Mutating a nanobody against a NIL domain-containing protein

The target is a NIL domain-containing protein from Pseudomonadota, possibly a single domain of it: MNFKECQEKTKSSIIKVSDKGSTHATFLNKENFSYTVVKFDGCVVKNAIACDWIIEKAGVGRLVVELKGSDVDHAAEQIAAALRFLQEKGLKDLKVAALIICSRYPSIDTKVQRIKQRLARDYRAPVTVKTDGRNLVFDKLLKF

The starting nanobody is: EVQLVESGGGLVQAGGSLRLSCVASGITISDNQLAWYRQPPGNERDWVATIYGTYAVYADSVKGRFTVSRDNAKNTLYLQMNSLEPEDTATYYCWDFTAEIWGQGTLVTVSS

This is the structural model for those sequences.
Amino acid sequence: MNFKECQEKTKSSIIKVSDKGSTHATFLNKENFSYTVVKFDGCVVKNAIACDWIIEKAGVGRLVVELKGSDVDHAAEQIAAALRFLQEKGLKDLKVAALIICSRYPSIDTKVQRIKQRLARDYRAPVTVKTDGRNLVFDKLLKF
Amino acid sequence: EVQLVESGGGLVQAGGSLRLSCVASGITISDNQLAWYRQPPGNERDWVATIYGTYAVYADSVKGRFTVSRDNAKNTLYLQMNSLEPEDTATYYCWDFTAEIWGQGTLVTVSS
Repeated sequence: MNFKECQEKTKSSIIKVSDKGSTHATFLNKENFSYTVVKFDGCVVKNAIACDWIIEKAGVGRLVVELKGSDVDHAAEQIAAALRFLQEKGLKDLKVAALIICSRYPSIDTKVQRIKQRLARDYRAPVTVKTDGRNLVFDKLLKF
Repeated sequence: EVQLVESGGGLVQAGGSLRLSCVASGITISDNQLAWYRQPPGNERDWVATIYGTYAVYADSVKGRFTVSRDNAKNTLYLQMNSLEPEDTATYYCWDFTAEIWGQGTLVTVSS
């Protein structure tokens, strides 16, 4: 995976991604594994429906990330578009998963279950939906 | 052979409406991300709108006036343009993000 100026390779003890506002997600990396952090929307793709970030843990998995998703259905389409993009580029060598950080507490059970079932069916990707993205464990997000 | 063919352009008075079509052949567009772009005379190609599934996003200059939609049974992308302004004069192109192809364009001229 090589997105040139749209990516940063890092072994930092904390991996962080953020939106333009204050919303962010952080991933604990105490053992300093190699990550590639990709700015997807606004860099890899422009003028497209896309998630904010793609994060690869080297040899382990890829996570497509939507921050500040106020509408879970819209976030699901951004995630689906990003997962489709990975397939089209032949990036199928690792497990894939999705993370949606919502800015507010929704009436979430029915919509979230439908989104999880769709993305599991179509992309074999587990989906995590949270309101707080701090101190995540990357490998746990790859599991159903 | 994969093609996108735009149609529906023409001359229209300011304040008028027009509906553009983009018919795809050689590919199925139902699961693809699609966009409309436009190129004003003597200018660069500008983004207008993008659709994926049922969700669409629009350039600020066309929000509330333009609506993108598609008919998967006809393998066709549409752009409904209302409240047209002279600044909307351009050749309009469709783009498929999966196939990475452009159509030939259709000219829209908005007279004042």

Residues are numbered sequentially along each chain, without an antibody numbering scheme. All structures and binding effects described here are computed, and none is an experimental measurement.

The site combines a target loop, Asn47 to Ile49, with a helical surface running from Asp73 to Lys89. The nanobody's Gln33, Trp47, Thr50, Val57 and Phe97 meet the loop. In its CDR2, Tyr52 lies between the loop and the helical surface, and Tyr55 rests on target Asp73, His74 and Glu77. Asp31 and Asn32 of CDR1 hydrogen-bond to target Arg84, while Thr98 and Glu100 of CDR3 pair with target Glu88 and Lys89, respectively. Each trial is compared with the reference, the best design so far, beginning with this one.

Trial 1. Gly53 to Val, in CDR2, ranks far lower. The glycine only grazes target Glu77, and the variant has no reliable binding pose. A branched, nonpolar side chain may be awkward beside that carboxylate, or may strain the CDR2 backbone.

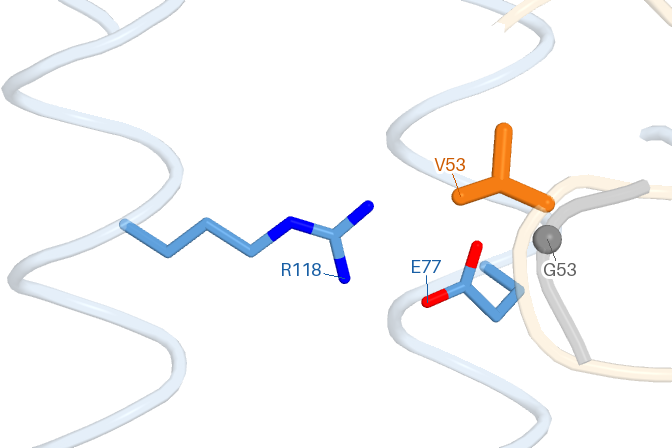
Gly53 to Val, overlaid on the reference pose near target Glu77 and Arg118, with the old side chain in gray, the new one in orange and target residues in blue. Each close-up shows one of several predicted models, with close polar atoms joined by dashes; the discussion ignores those that don't recur across predictions.

Trial 2. Thr98 to Ile, in CDR3, is expected to reduce affinity sharply. The threonine packs against target Glu88 and hydrogen-bonds to it, whereas the variant cannot be placed with confidence. Isoleucine has no hydroxyl, and in this background nothing seems to compensate for the missing bond.

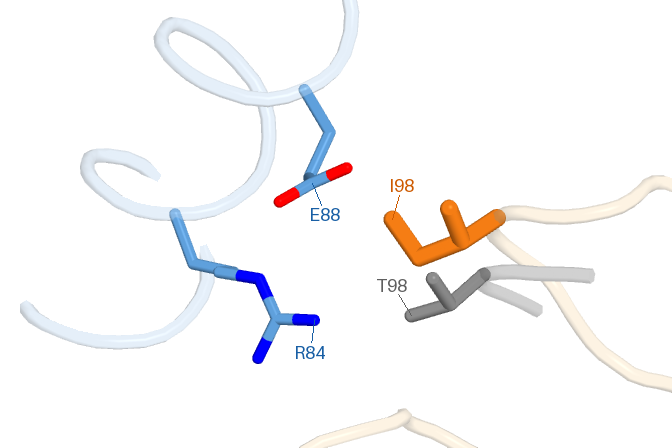
Thr98 to Ile, with target Arg84 and Glu88.

Trial 3. Tyr52 to Met, in CDR2, comes out far behind in the prediction. The tyrosine lies against target Ile49, Glu77, Ala80 and Ala81, and no dependable pose emerges without it. Methionine is hydrophobic, but its flexible chain probably covers this patch less well than a flat ring.

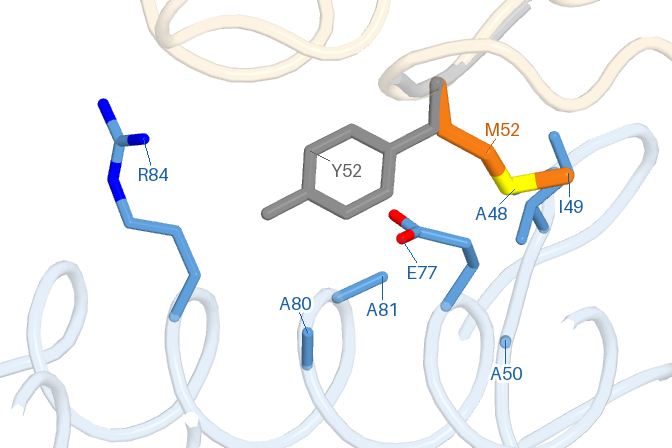
Tyr52 to Met, overlaid on the reference pose near target Ile49, Glu77, Ala80 and Ala81.

Trial 4. Gly53 to Thr and Tyr55 to Arg in CDR2, with Phe97 to His and Thr98 to Val in CDR3, are predicted to diminish binding greatly. The set alters the residues facing target Glu77, His74, Ala48 and Glu88 all at once, and the pose becomes uncertain. No single mutation can be blamed.

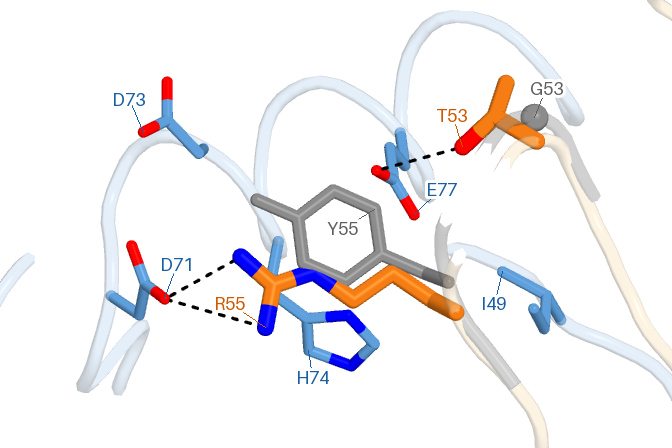
Tyr55 to Arg and Gly53 to Thr, with target Asp71, Asp73, His74 and Glu77.

Trial 5. With Thr98 to Ser, the nanobody is predicted to bind much more weakly. Serine keeps a hydroxyl that could reach target Glu88, yet no convincing pose results. A hydroxyl alone is apparently insufficient, which suggests that the packing of threonine's methyl group also matters.

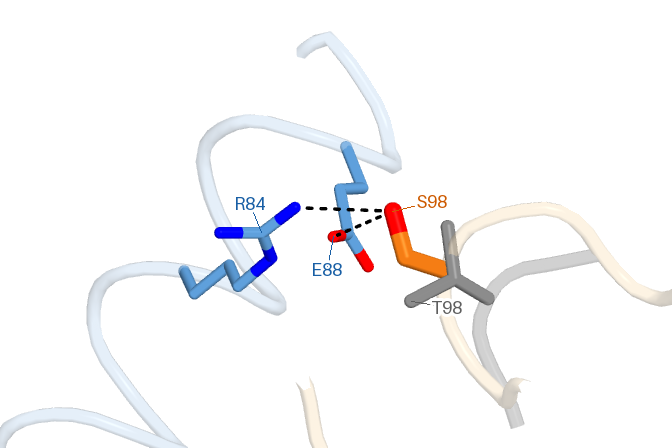
Thr98 to Ser, with target Arg84 and Glu88.

Trial 6. Ile51 to Met and Tyr55 to Trp in CDR2, plus Thr98 to Lys and Glu100 to Ile in CDR3, rank much lower. Ile51 hardly meets the target, but the other positions hold contacts with target His74, Glu88 and Lys89. Giving up the salt bridge to Lys89 is one plausible cost, though without a trustworthy pose the effects cannot be separated.

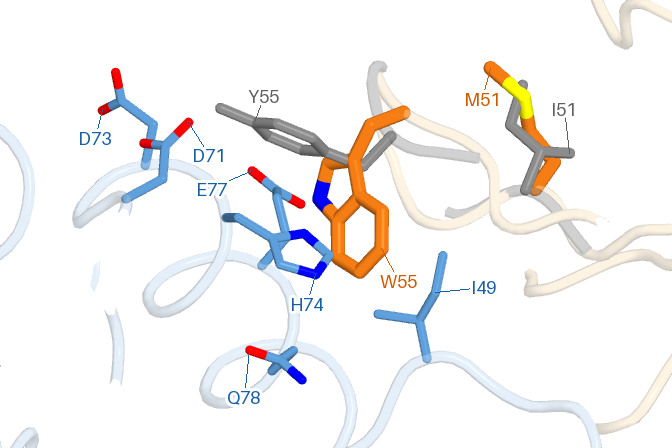
Tyr55 to Trp and Ile51 to Met, overlaid on the reference pose near target Ile49, Asp73, His74 and Glu77.

Trial 7. Thr50 to Val, in CDR2, falls far behind in the prediction. The threonine hydrogen-bonds to the backbone of target Asn47, and the variant finds no settled pose. Since valine has nearly the same shape but a methyl in place of the hydroxyl, the loss of that bond is the likely cause.

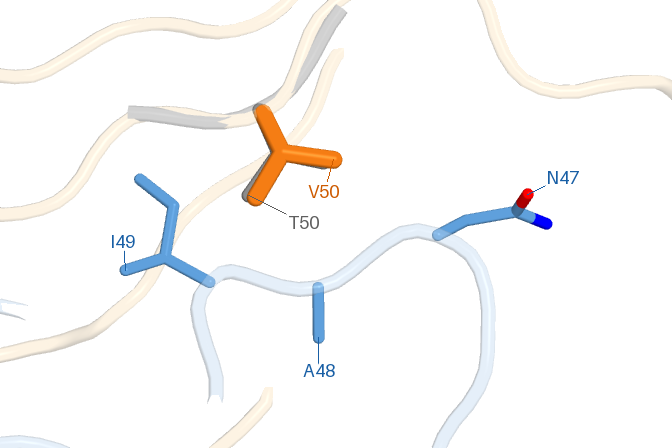
Thr50 to Val, overlaid on the reference pose near target Asn47, Ala48 and Ile49.

Trial 8. Tyr55 to Leu is expected to reduce affinity substantially. The tyrosine covers target Asp73, His74 and Glu77 and hydrogen-bonds to the His74 backbone, while the leucine variant has no credible pose. A shorter, wholly nonpolar side chain probably suits this polar, acidic surface poorly.

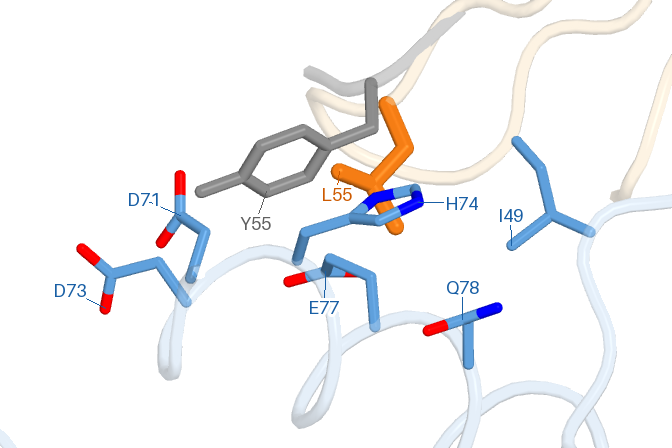
Tyr55 to Leu, overlaid on the reference pose near target Asp73, His74 and Glu77.

Trial 9. Gly53 to Arg, Tyr55 to Arg and Val57 to Ile in CDR2, together with Thr98 to Ile, are predicted to boost binding, and this variant becomes the reference. Where glycine scarcely reached target Glu77, Arg53 packs against it and forms a salt bridge, despite the like charge of target Arg118 nearby. Arg55 gives up the tyrosine's hydrogen bond but gains a salt bridge to target Asp71, still resting on His74 and Glu77. Ile57 meets target Ala48, where valine met Ile49, and Ile98 trades its predecessor's hydrogen bond for packing against target Phe85 as well as Glu88. In the framework, Tyr37 gains a hydrogen bond to target Asn47 as Trp47 loses its bond to that residue's backbone.

Charge complementarity is a reasonable explanation, although no mutation is isolated here. Thr98 to Ile ranks far lower alone, and Tyr55 to Arg also belongs to the unfavorable set in trial 4, so a mutation's effect can depend on its companions.

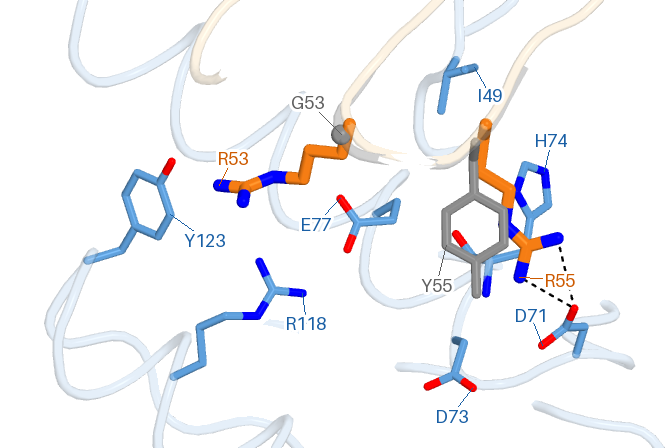
Tyr55 to Arg and Gly53 to Arg, with target Asp71, His74, Glu77 and Arg118.

Trial 10. Asp31 to Gln in CDR1, Arg53 to His, Ile57 to Met and Phe97 to Ser rank far below the new reference. The variant cannot be positioned reliably. Histidine, shorter and mostly neutral, is unlikely to keep the salt bridge to target Glu77, and serine offers target Ala48 little to pack against. Either could contribute, as could the other mutations.

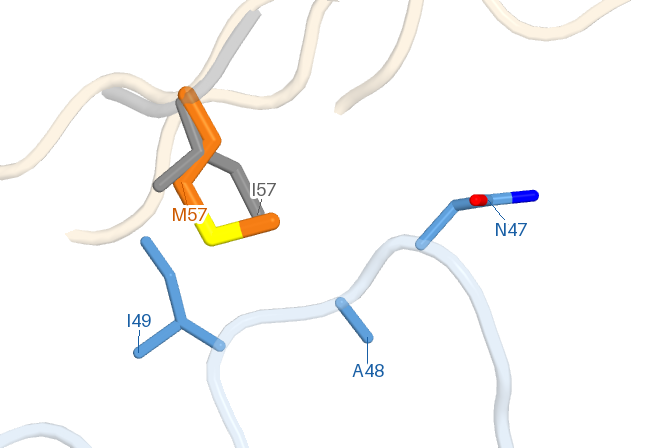
Ile57 to Met, overlaid on the reference pose near target Asn47, Ala48 and Ile49.

Trial 11. Ile98 to Val is predicted to weaken binding greatly. Valine still touches target Glu88 but no longer reaches Phe85, and the bond from nanobody Tyr37 to target Asn47 disappears. Isoleucine's extra carbon may help seat the nanobody in a way that supports contacts elsewhere.

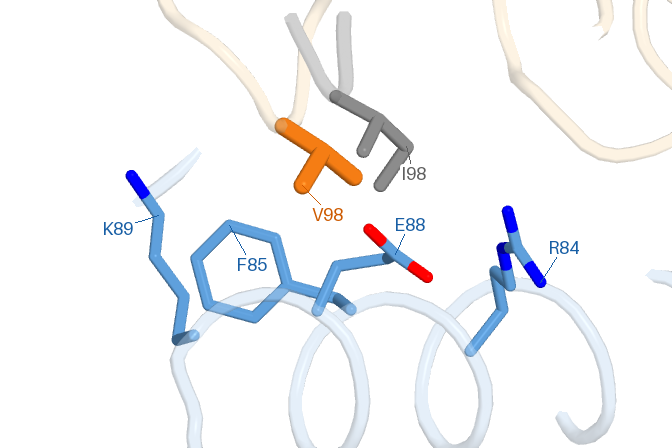
Ile98 to Val, with target Arg84, Phe85, Glu88 and Lys89.

Trial 12. Asp31 to Asn and Gln33 to Val in CDR1, Arg53 to Gly, and Ala99 to Asn in CDR3 come out far behind in the prediction. No clear pose remains. Val33 cannot make glutamine's hydrogen bond to the target Ile49 backbone, and Gly53 cannot form a salt bridge to Glu77. These losses seem more relevant than the change at Ala99, which has no stable target contact, but they are not tested separately.

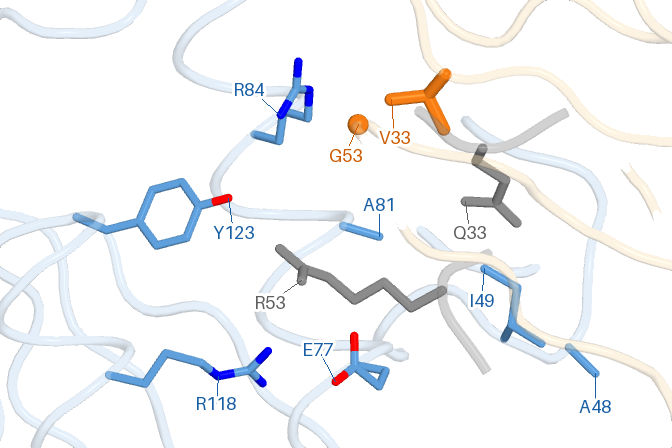
Gln33 to Val and Arg53 to Gly, with target Ala48, Ile49, Glu77 and Arg118.

Trial 13. Tyr52 to Phe is expected to enhance affinity, and it is carried forward into the reference. In the preceding design the tyrosine packs against target Ile49 and Ala81; phenylalanine keeps these and adds Ala80. Dropping the hydroxyl probably lets the ring sit more snugly on this nonpolar patch. Read alongside trial 3, this points to the ring as the useful part.

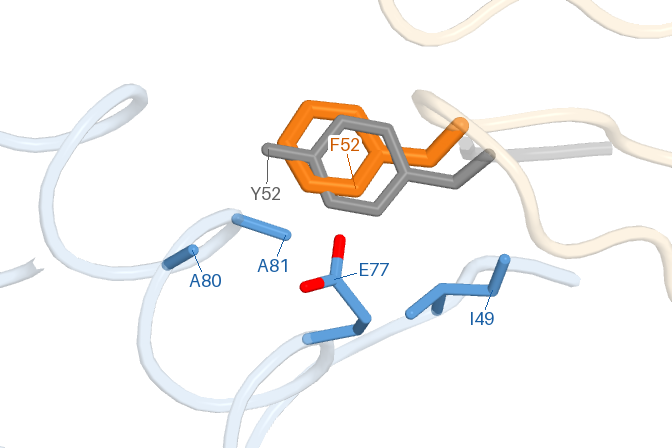
Tyr52 to Phe, with target Ile49, Glu77, Ala80 and Ala81.

Trial 14. Asp31 to Gly, Phe52 to Tyr, Arg53 to Tyr and Ala56 to Tyr, the last also in CDR2, rank much lower. The set reverses the previous gain, removes the charge paired with target Glu77 and adds bulk where alanine just brushes target Ile49. Asp31 by now only skims target Arg84. The pose is too uncertain to apportion the loss.

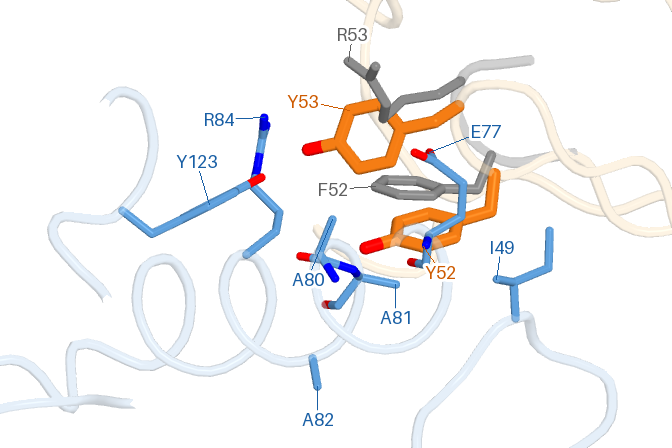
Phe52 to Tyr and Arg53 to Tyr, overlaid on the reference pose near target Ile49, Glu77, Ala80 and Ala81.

Trial 15. Gln33 to Ile, Thr50 to Tyr, Arg55 to Thr and Ala56 to Trp are predicted to diminish binding severely. They replace the side chains that bond to the backbone of target Ile49 and Asn47 and the one paired with Asp71, and no well-defined pose is found. The large new rings may also crowd the target loop, though individual effects are unknown.

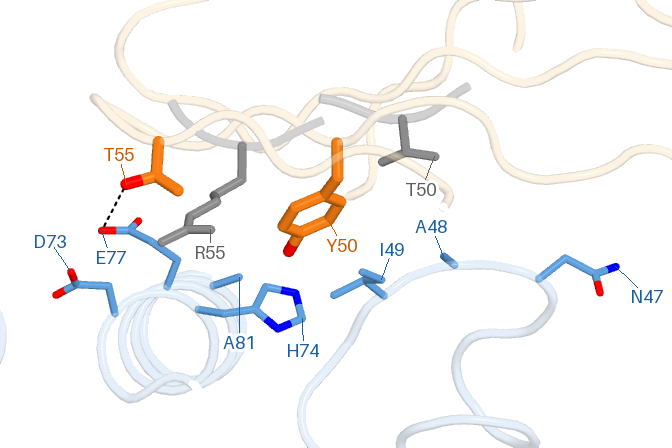
Arg55 to Thr and Thr50 to Tyr, with target Asn47, Ile49, His74 and Glu77.

The best design overall is the one from trial 13: EVQLVESGGGLVQAGGSLRLSCVASGITISDNQLAWYRQPPGNERDWVATIFRTRAIYADSVKGRFTVSRDNAKNTLYLQMNSLEPEDTATYYCWDFIAEIWGQGTLVTVSS

It carries Tyr52 to Phe, Gly53 to Arg, Tyr55 to Arg, Val57 to Ile and Thr98 to Ile. It ranks far higher than the starting nanobody, and its predicted interface is moderately confident.

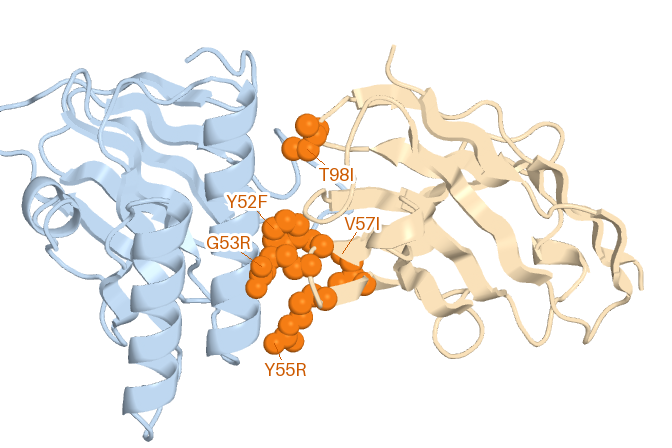
The final complex, with the target in pale blue, the nanobody in pale orange and the side chains that differ from the start as orange spheres.

For this target, the predictions favor a nonpolar aromatic ring at nanobody position 52, against target Ile49, Ala80 and Ala81. They favor arginines at 53 and 55, facing target Glu77 and Asp71, in combination with isoleucines at 57 and 98, although the evidence for the arginines and Ile57 comes only from grouped mutations. In that setting Ile98 is preferred to valine, even though its contact with target Phe85 is not evident in the final model.

At the target loop, the predictions favor keeping the Thr50 hydroxyl for the Asn47 backbone. The best design also retains Gln33 and Tyr37 as hydrogen-bond partners for the loop, Trp47 and Phe97 for packing on it, Asn32 for target Arg84 and Glu100 for target Lys89. The changes to avoid, in the backgrounds tried, are valine at 50 or 53, methionine at 52, leucine at 55 and a smaller side chain at 98.